# Designing an antibody Fv against YyaQ

A tryptophan set among the acidic side chains of a helix was the landmark of this site on the bacterial protein YyaQ.

The target: MNVAANKIGLPSGDEINIVNLKAKPEEIGSLRRIKGIYSAYHMDKEHWISVHLGEIEEALLWELVDESFYLTVKK

The starting Fv: VH: EVKLEESGGGLVQPGGSMKLSCVASRFPMRLLTMNWVRQSPEKGLEWVAQIKKKSYGYATHYAESVKGRFTISRDDSKSSVYLQMNNLRAEDTGIYYCTGGGVWNWGQGTLVTVSA VL: DIVMTQAAPSVPVTPGESVSISCRSSKSLLDPMGFNALYWFLQRPGQSPQLLIYRGSIRRSGVPDRFSGSGSGTAFTLRISRVEAEDVGVYYCMQSREFPFTFGAGTKLELK

A model of the two together, with the target as the first chain:
């Protein structure tokens, strides 16, 4: 989905491509320190992150996608 | 992207032990699933072991041919993955690669030779 | 264990030609997300394997678009259009659908 960057706390109004992924609450703080991972847009910030597809390392993206799927089906 | 560098290979007699190391740089290893894969002329590429990241409880998986003899471990504070190899056999000979982000990134490999 | 079969051990090619490399699995590689758990690697002489294609058909960033992956389930193809000298090496398929992860025996691409 395309979102204005300032909607997820970045300093620009430019449109960016994001995906919302489920993550463990205890991991979210450390994940948000990584370039490309931000506070969830329109999702519960305790269980979700927003990932900037243009910034994220590709291997990490797919690790996070797999983990999000795992967490979603376990519930 | 993560850079991986293996070490610890060499010549060892059958029945012996050896520990391989893999150091990650340029990207946080703690965010990635890690594997060992080996290559020999006789068997080609063969997956050996996997260790998942903290969010999966560091779960491990092994190829049947190495179960009970090999132990994969990781120390995220040292950005390192290890393979402890015990009771080595001739068929364990090969180049051992560390992989990160699953199988996305590969080191240069370290040669293990098991020979009398 | 899932058996990965690359029927051709080698494929000779003239630079500029297009080639296809086949890989078959003994079980479906389709996962619950709808992706095929299938990777393609190139190992150039003297180098470690490098990932080209993941999830059956998705090109890793930086891989030239003359490489394409296709197929689903149990039959997969890597197509290389307009082969260049740097494409020489051994191509492996690998499945990650279930443990143990398993590789094909490889298909060597050779210049005529």
């Amino acid at each position: 989905m395309n979102v204005a960057a300032n909607k997820i706390g970045l300093p620009s109004g430019d449109e960016i491509n994001i995906v919302n992924l489920k993550a463990k609450p205890e991991e979210i703080g450390s994940l948000r320190r990584i370039k490309g991972i931000y506070s969830a847009y329109h999702m519960d910030k305790e269980h979700w992150i927003s990932v900037h597809l243009g910034e994220i390392e590709e291997a990490l993206l797919w690790e996070l996608v797999d983990e999000s799927f795992y967490l979603t089906v376990k519930k | 992207e993560v850079k991986l560098e293996e070490s610890g290979g060499g010549l060892v007699q059958p029945g012996g032990s050896m520990k391989l190391s893999c150091v990650a740089s340029r990207f946080p290893m703690r965010l990635l699933t890690m594997n060992w894969v080996r290559q020999s002329p006789e068997k080609g590429l063969e997956w050996v072991a996997q260790i998942k990241k903290k969010s999966y409880g560091y779960a491990t998986h092994y190829a049947e041919s190495v179960k009970g003899r090999f132990t994969i471990s990781r120390d995220d504070s040292k950005s390192s993955v290890y393979l402890q190899m015990n009771n080595l056999r001739a068929e364990d000979t090969g180049i051992y690669y560390c992989t990160g982000g699953g199988v996305w990134n590969w080191g240069q490999g370290t040669l293990v030779t098991v020979s009398a | 264990d899932i058996v990965m079969t690359q029927a051709a051990p080698s494929v000779p090619v003239t630079p500029g030609e297009s080639v296809s490399i086949s890989c078959r699995s003994s079980k479906s590689l389709l996962d619950p997300m709808g992706f095929n758990a299938l990777y393609w690697f190139l190992q150039r002489p003297g180098q470690s394997p490098q990932l080209l294609i993941y999830r059956g058909s998705i090109r890793r960033s930086g891989v030239p678009d003359r490489f394409s992956g296709s197929g689903s389930g149990t039959a997969f193809t890597l197509r290389i259009s307009r082969v260049e000298a740097e494409d020489v090496g051994v191509y492996y398929c690998m499945q990650s659908r279930e443990f143990p992860f398993t590789f094909g025996a490889g298909t060597k691409l050779e210049l005529k």

Nothing was measured here; every structure and outcome was a computed prediction. Binder residues carry HC (heavy chain) or LC (light chain), and unmarked residues belong to the target. Numbering is sequential along each chain.

In the starting model, LC F35, LC Y54, LC R55, LC I58 and HC W104 surrounded that tryptophan, W62. Its neighbour E63 accepted hydrogen bonds from HC T33 and the backbone of HC G102, while CDR-H1 covered the hydrophobic pair I34 and L60. Each variant was built on and compared with the template, meaning the best design up to that point.

## HC L31→P

HC L31, in CDR-H1, rested against I34 and L60. Relative to the starting design, proline was predicted to benefit binding, and this variant became the template.

The ring kept both contacts, while HC P28 reached I34 and HC L32 replaced HC F27 against L60. Proline restricts the backbone, so it may have settled the loop onto this hydrophobic patch.

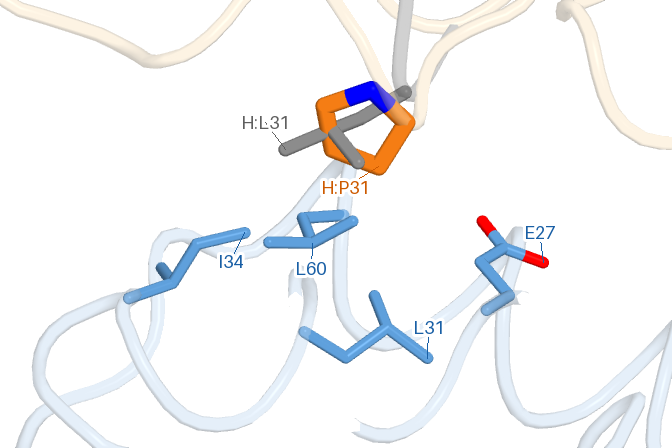
HC L31→P is shown with the old side chain gray, the new one orange, and target residues E27, L31, I34 and L60 blue. Throughout, dashed lines are the polar contacts of just the one model drawn; the description keeps to bonds found in a majority of the models.

## HC W104→Y

HC W104, in CDR-H3, lay against E58, A59 and W62. With tyrosine in its place, the expected result was essentially no change in binding, and the template stayed.

Tyrosine preserved that packing and added a hydrogen bond to E58, which perhaps only replaced a bond to water.

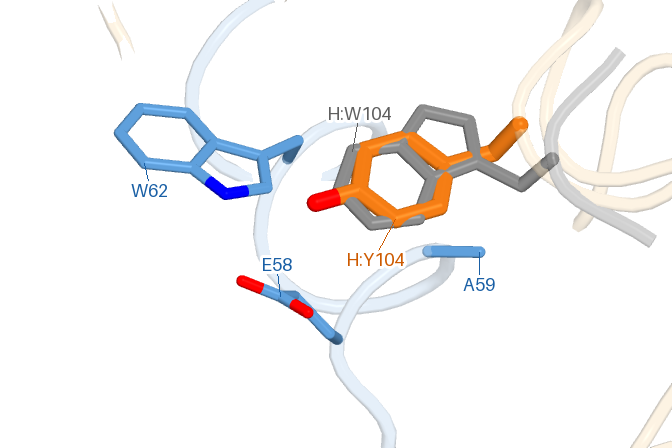
HC W104→Y is shown beside target E58, A59 and W62.

## LC R55→H/R60→Y/S61→D

In CDR-L2, LC R55 formed a salt bridge with D66, LC R60 grazed E58, and LC S61 hydrogen-bonded to E58. The predicted direction for binding was steeply downward.

The Fv could not be placed reliably, leaving no contacts to interpret. Removing two arginines and adding an aspartate plausibly suited this acidic surface poorly, although no single change could be blamed.

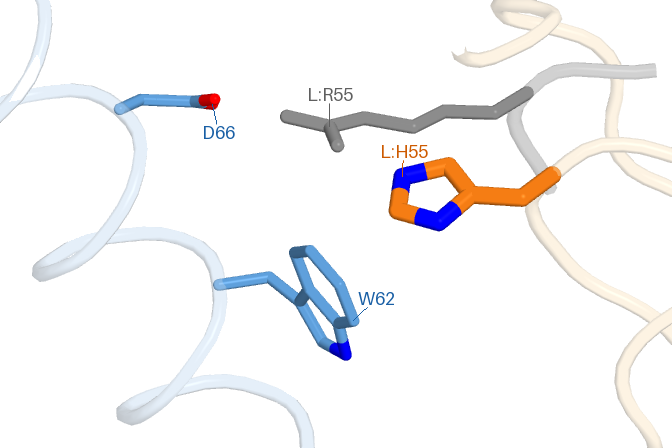
LC R55→H is shown beside target W62 and D66.

## HC S55→K

HC S55, in CDR-H2, made a backbone hydrogen bond with K24 and also bonded to E27. Lysine was predicted to be strongly detrimental to binding.

No dependable model of the complex emerged. A long, positive side chain may have been crowded here or repelled by K24, despite the acids nearby.

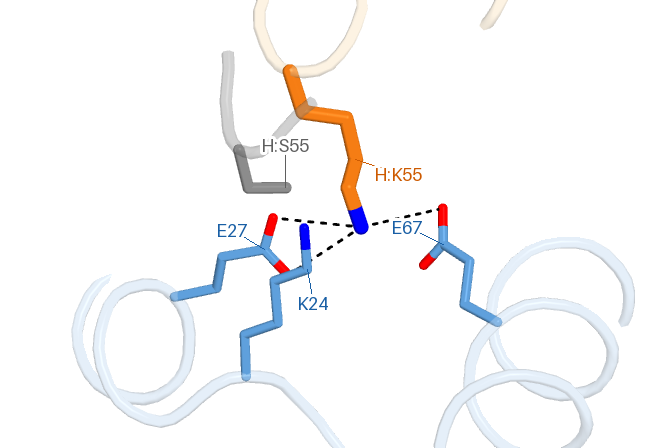
HC S55→K is shown with target K24, E27 and E67.

## HC L32→F/Y56→G and LC R60→Y

HC L32 touched L60 and E63, HC Y56 lay against K24 and hydrogen-bonded to E67, and LC R60 skimmed E58. Taking on all three changes brought a large predicted loss of binding.

The binder's position became uncertain, so contacts offered no explanation.

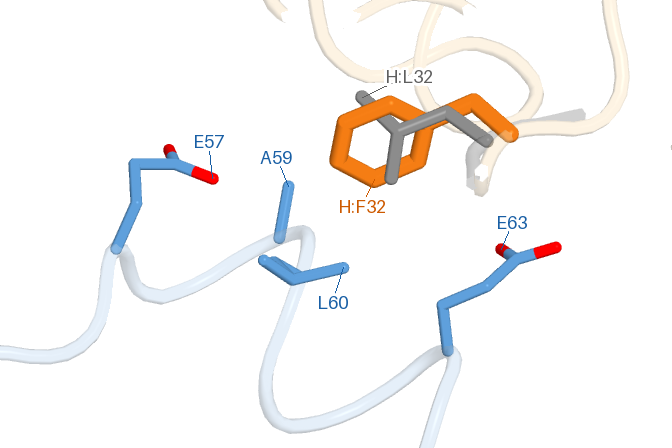
HC L32→F is shown among target E57, A59, L60 and E63.

## HC T33→K and LC F35→L/R60→L

HC T33 held E63 through both backbone and side chain. LC F35 had no stable contact in this template, and LC R60 only brushed E58. Modelled binding moved downward.

HC K33 formed a salt bridge with E63, LC L35 grazed F69, and LC L60 leaned on E58. A flexible ion pair may have been a poor substitute for threonine's hydrogen bonds, although the leucines could also have contributed.

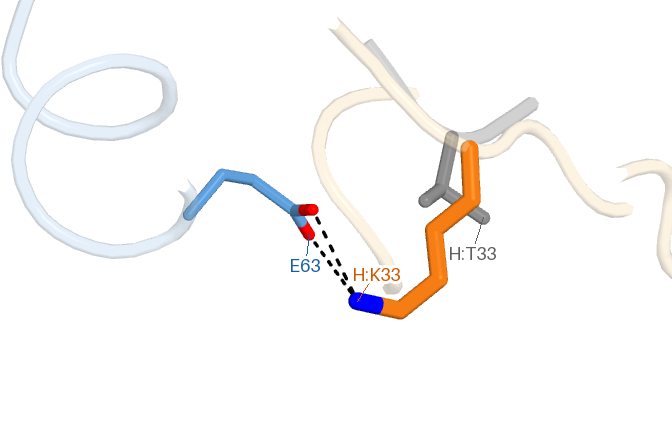
HC T33→K is shown beside target E63.

## HC Y56→T

HC Y56, in CDR-H2, covered K24 and E67 and hydrogen-bonded to the latter. Threonine was predicted to be about neutral for binding and was not kept.

It scarcely reached K24, while LC P32 met F69 and LC F35 met W62. Either the ring contributed little, or these gains offset its removal.

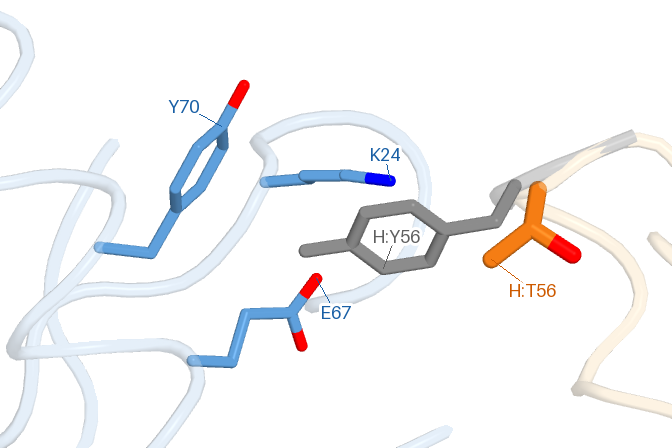
HC Y56→T is shown with target K24, E67 and Y70.

## HC Y56→I

The same tyrosine, lying across K24 and E67, next gave way to a branched hydrocarbon. With isoleucine, the binder was expected to bind much as before, so the template stood.

Like threonine, it retained only a faint touch on K24. The hydrogen bond from this position to E67 therefore seemed dispensable.

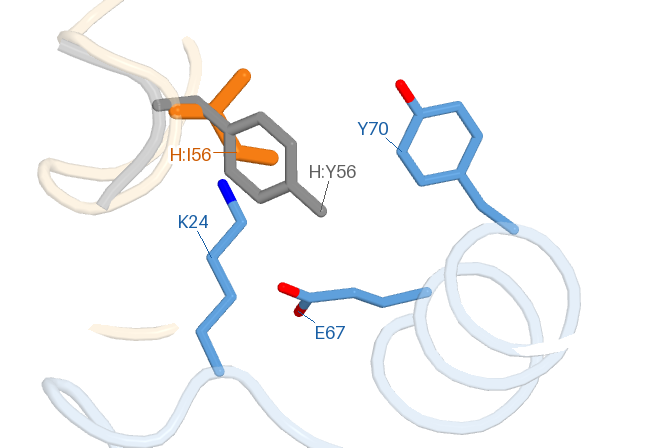
HC Y56→I is shown with target K24, E67 and Y70.

## LC S61→K

LC S61 engaged E58 through its backbone and its hydroxyl. The direction for predicted binding was upward, and lysine joined HC P31 in the template.

The backbone bond survived, LC Y54 bonded to E58, and CDR-L1 gained packing against W62 and F69. Those gains had also accompanied the neutral HC Y56→I, so they hardly explained the improvement. Longer-range attraction between lysine and the acidic helix was a plausible cause, although no salt bridge appeared.

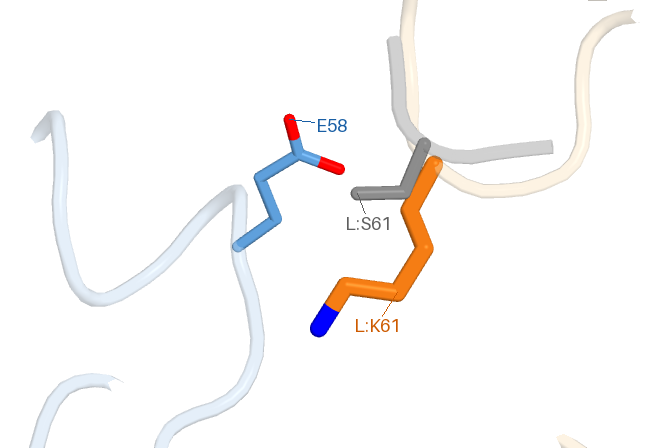
LC S61→K is shown beside target E58.

## HC L32→R/Y56→K and LC F35→Y

HC L32 sat against L60 and E63, HC Y56 against K24 and E67, and LC F35 against W62. Relative to the new template, the combination was predicted to harm binding severely.

HC R32 paired with E57, HC K56 paired with E67 but approached the positive K24, and LC Y35 stayed on W62. Meanwhile, HC T33 lost a hydrogen bond to E63 and HC K53 lost its bridge to E67. The new ion pairs apparently displaced more useful interactions.

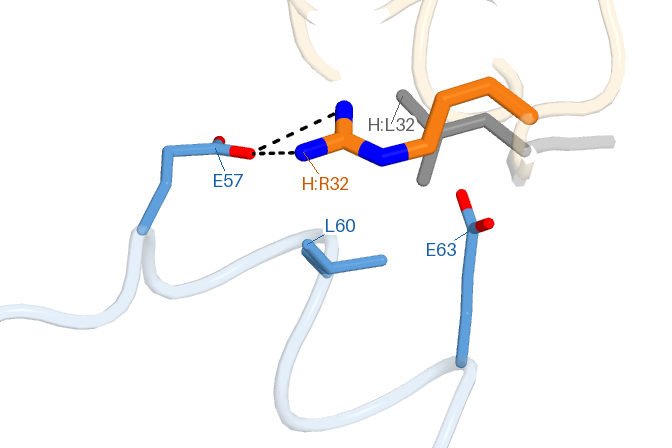
HC L32→R is shown with target E57, L60 and E63.

## HC G101→H

HC G101, in CDR-H3, lay just within reach of A59 and E63. Giving the binder histidine here resulted in a predicted loss of binding.

Histidine hardly engaged E63, the backbone bond from HC G102 to E63 disappeared, and HC W104 left E58 and A59. The added bulk probably pushed the loop out of position.

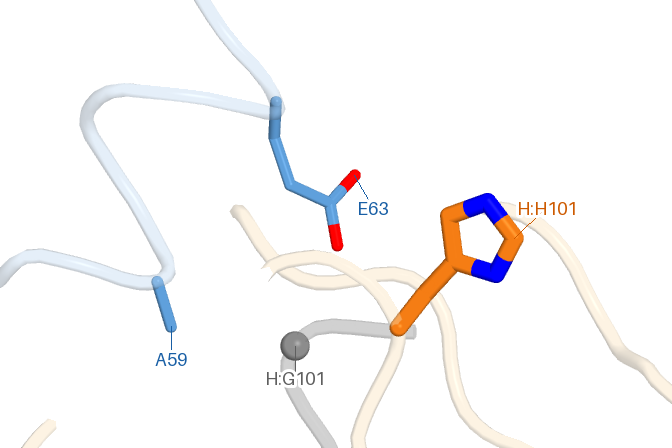
HC G101→H is shown beside target A59 and E63.

## HC L32→F/G101→R and LC F35→L

HC L32 contacted L60 and E63, HC G101 brushed A59 and E63, and LC F35 flanked W62. Computed binding went sharply downward.

HC F32 extended its packing to A59, HC R101 formed a salt bridge with E57, and LC L35 still touched W62. However, both HC T33 and HC G102 lost their backbone bonds to E63, suggesting that the larger side chains held the loops away from it.

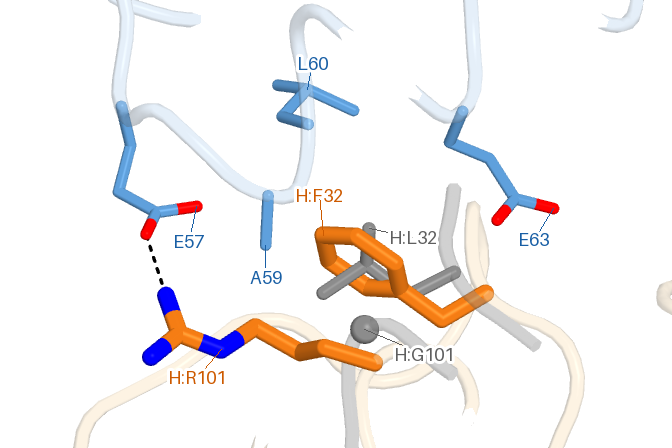
HC L32→F/G101→R is shown among target E57, A59, L60 and E63.

## HC Y56→W

HC Y56 still rested on K24 and E67. Tryptophan was expected to be roughly neutral for binding and was not carried forward.

The larger ring reached Y70 but gave up the hydrogen bond to E67. As with threonine and isoleucine, side-chain size seemed to matter little here.

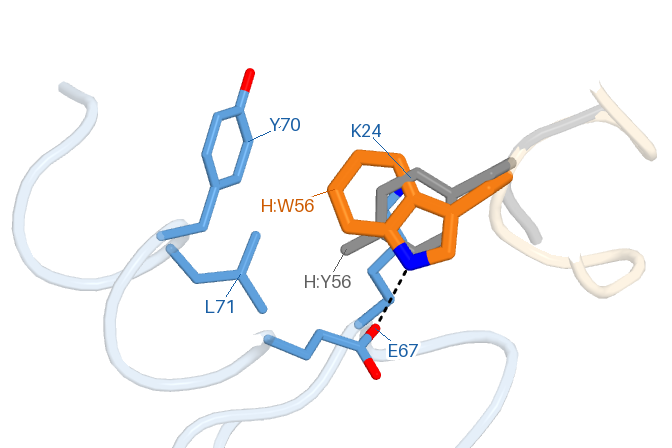
HC Y56→W is shown with target K24, E67, Y70 and L71.

## HC G101→P/G102→D and LC R59→F

HC G101 skimmed A59 and E63, HC G102 bonded to E63 through its backbone, and LC R59 lightly touched E58. With these replacements, the modelled result was a large loss of binding.

HC P101 pressed against A59 and E63, while HC D102 lacked the backbone bond and sat near the similarly charged D66. LC F59 remained marginal, and LC Y54 let go of E58. Loop distortion and charge repulsion were both plausible causes.

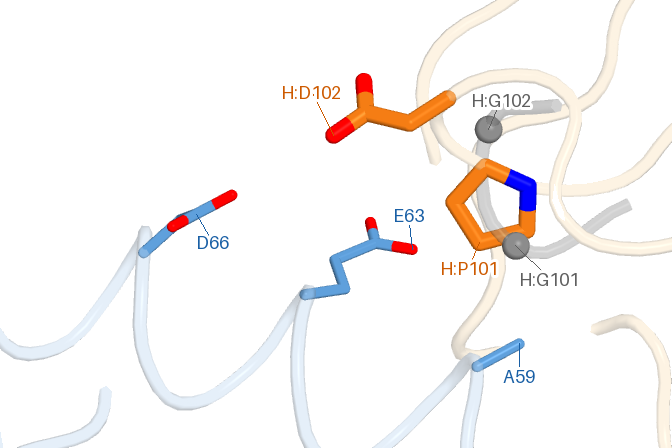
HC G101→P/G102→D is shown with target A59, E63 and D66, the old binder overlaid on the new pose.

## HC K52→G/G57→D/W104→M

HC K52 and HC G57, in CDR-H2, made no lasting contact with the target, whereas HC W104 touched E58, A59 and W62. Predicted binding moved upward, and all three changes entered the template.

Methionine kept E58 and A59 but not W62, and the other two positions still lacked stable contacts. HC R30 gained a salt bridge to E27 and a hydrogen bond to S30. HC K53 and HC S55 left E27, the lysine now bonding to the backbone of E63. This rearrangement may have helped, but no change could be credited separately.

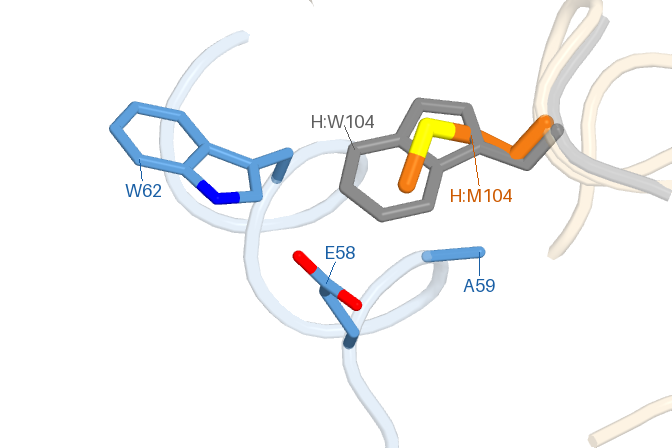
HC W104→M is shown beside target E58, A59 and W62.

## HC P28→R/P31→G and LC P32→R

HC P28 grazed I34, HC P31 covered I34 and L60, and LC P32 lay on F69. Replacing these prolines was predicted to be highly detrimental to binding.

HC R28 packed against I34 and LC R32 against F69, but HC G31 barely reached L60 and E63, and HC R30 lost its bond to S30. Reduced hydrophobic cover and looser loops may have shared responsibility.

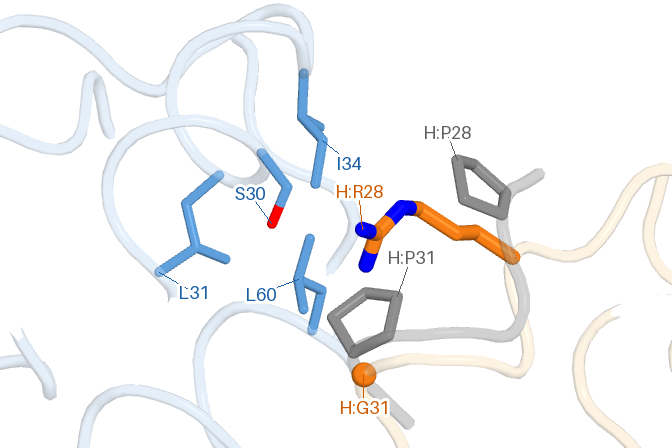
HC P28→R/P31→G is shown with target S30, L31, I34 and L60.

## HC S55→D/Y56→F and LC Y54→H

HC S55 now bonded to K24 and E67, and HC Y56 leaned on E67. The framework residue LC Y54 both packed against and hydrogen-bonded to E58 and W62. Adopting the three changes was expected to weaken binding.

HC D55 kept its backbone bond but placed negative charge near E27 and E67, while HC F56 touched E67 and Y70. LC H54 retained only packing against W62. Repulsion and lost hydrogen bonds seemed likelier causes than the change at the tolerant HC position 56.

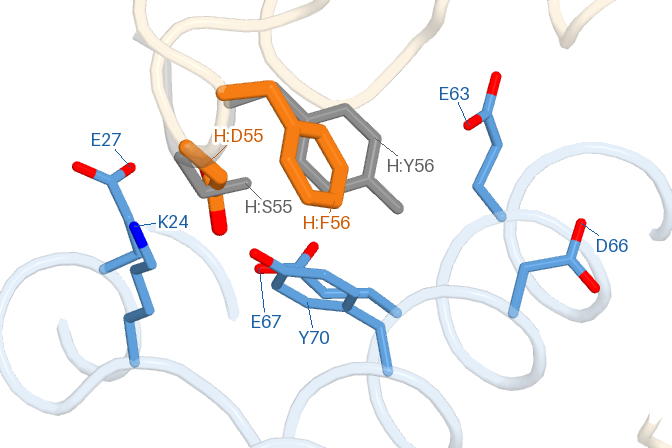
HC S55→D/Y56→F is shown with target K24, E27, E63, D66, E67 and Y70.

## HC G101→H on the updated template

HC G101 still lightly touched A59 and E63, now in a loop carrying HC M104. The direction for predicted binding was strongly downward, and the template was retained.

This time histidine packed against both residues, yet HC G102 again lost its backbone bond to E63, and HC K53 lost its bond to that residue's backbone. Extra packing apparently could not repay those losses.

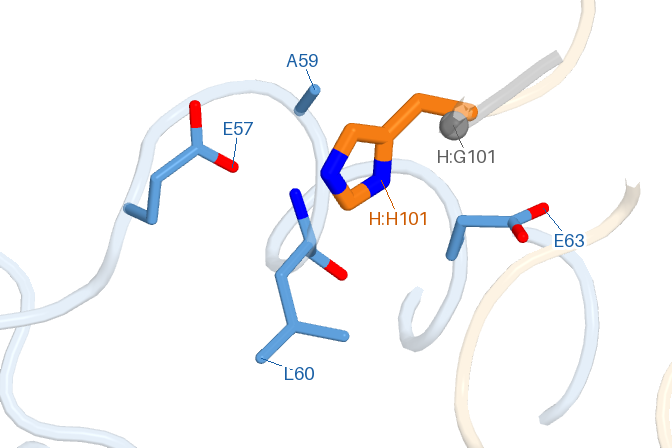
HC G101→H is shown among target E57, A59, L60 and E63.

## What the predictions favored

The best design combined HC L31→P/K52→G/G57→D/W104→M with LC S61→K. It had a confidently modelled interface and was predicted to bind far better than the starting Fv.

Its sequence: VH: EVKLEESGGGLVQPGGSMKLSCVASRFPMRPLTMNWVRQSPEKGLEWVAQIGKKSYDYATHYAESVKGRFTISRDDSKSSVYLQMNNLRAEDTGIYYCTGGGVMNWGQGTLVTVSA VL: DIVMTQAAPSVPVTPGESVSISCRSSKSLLDPMGFNALYWFLQRPGQSPQLLIYRGSIRRKGVPDRFSGSGSGTAFTLRISRVEAEDVGVYYCMQSREFPFTFGAGTKLELK

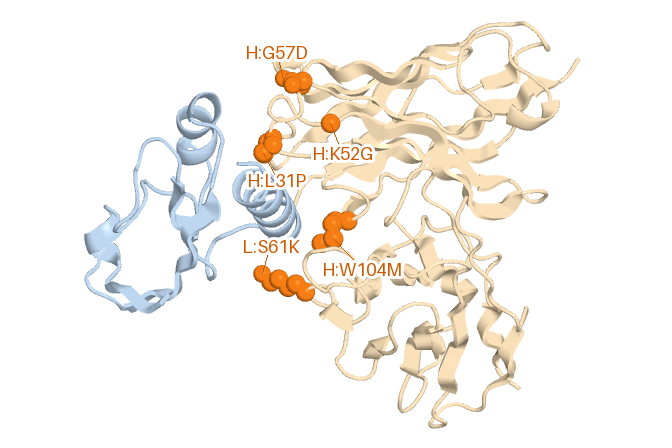
The whole final complex is shown with the target pale blue, the binder pale orange, and side chains that differ from the start as orange spheres.

Above all, the predictions favored close hydrogen bonding to E63, supplied by HC T33 and the backbone of HC G102, with glycine at HC 101 apparently leaving room. Over I34 and L60, they favored compact hydrophobic residues, namely proline at HC 31 beside leucine at HC 32.

Around W62, the preferred design kept aromatic LC F35 and LC Y54 and aliphatic LC I58, whereas HC 104 did not require tryptophan. Positive residues faced the acids: HC R30 at E27, HC K53 at E63 and E67, LC R55 at D66, and LC K61 near E58. A small, neutral serine suited HC 55, while HC 56 accepted varied side chains.

The predictions argued against bulk at HC 101 and lysine at HC 55. Less directly, through combined changes, they discouraged aspartates beside target acids and the removal of loop prolines. New salt bridges and extra packing were not favored when they came at the expense of the hydrogen bonds to E63.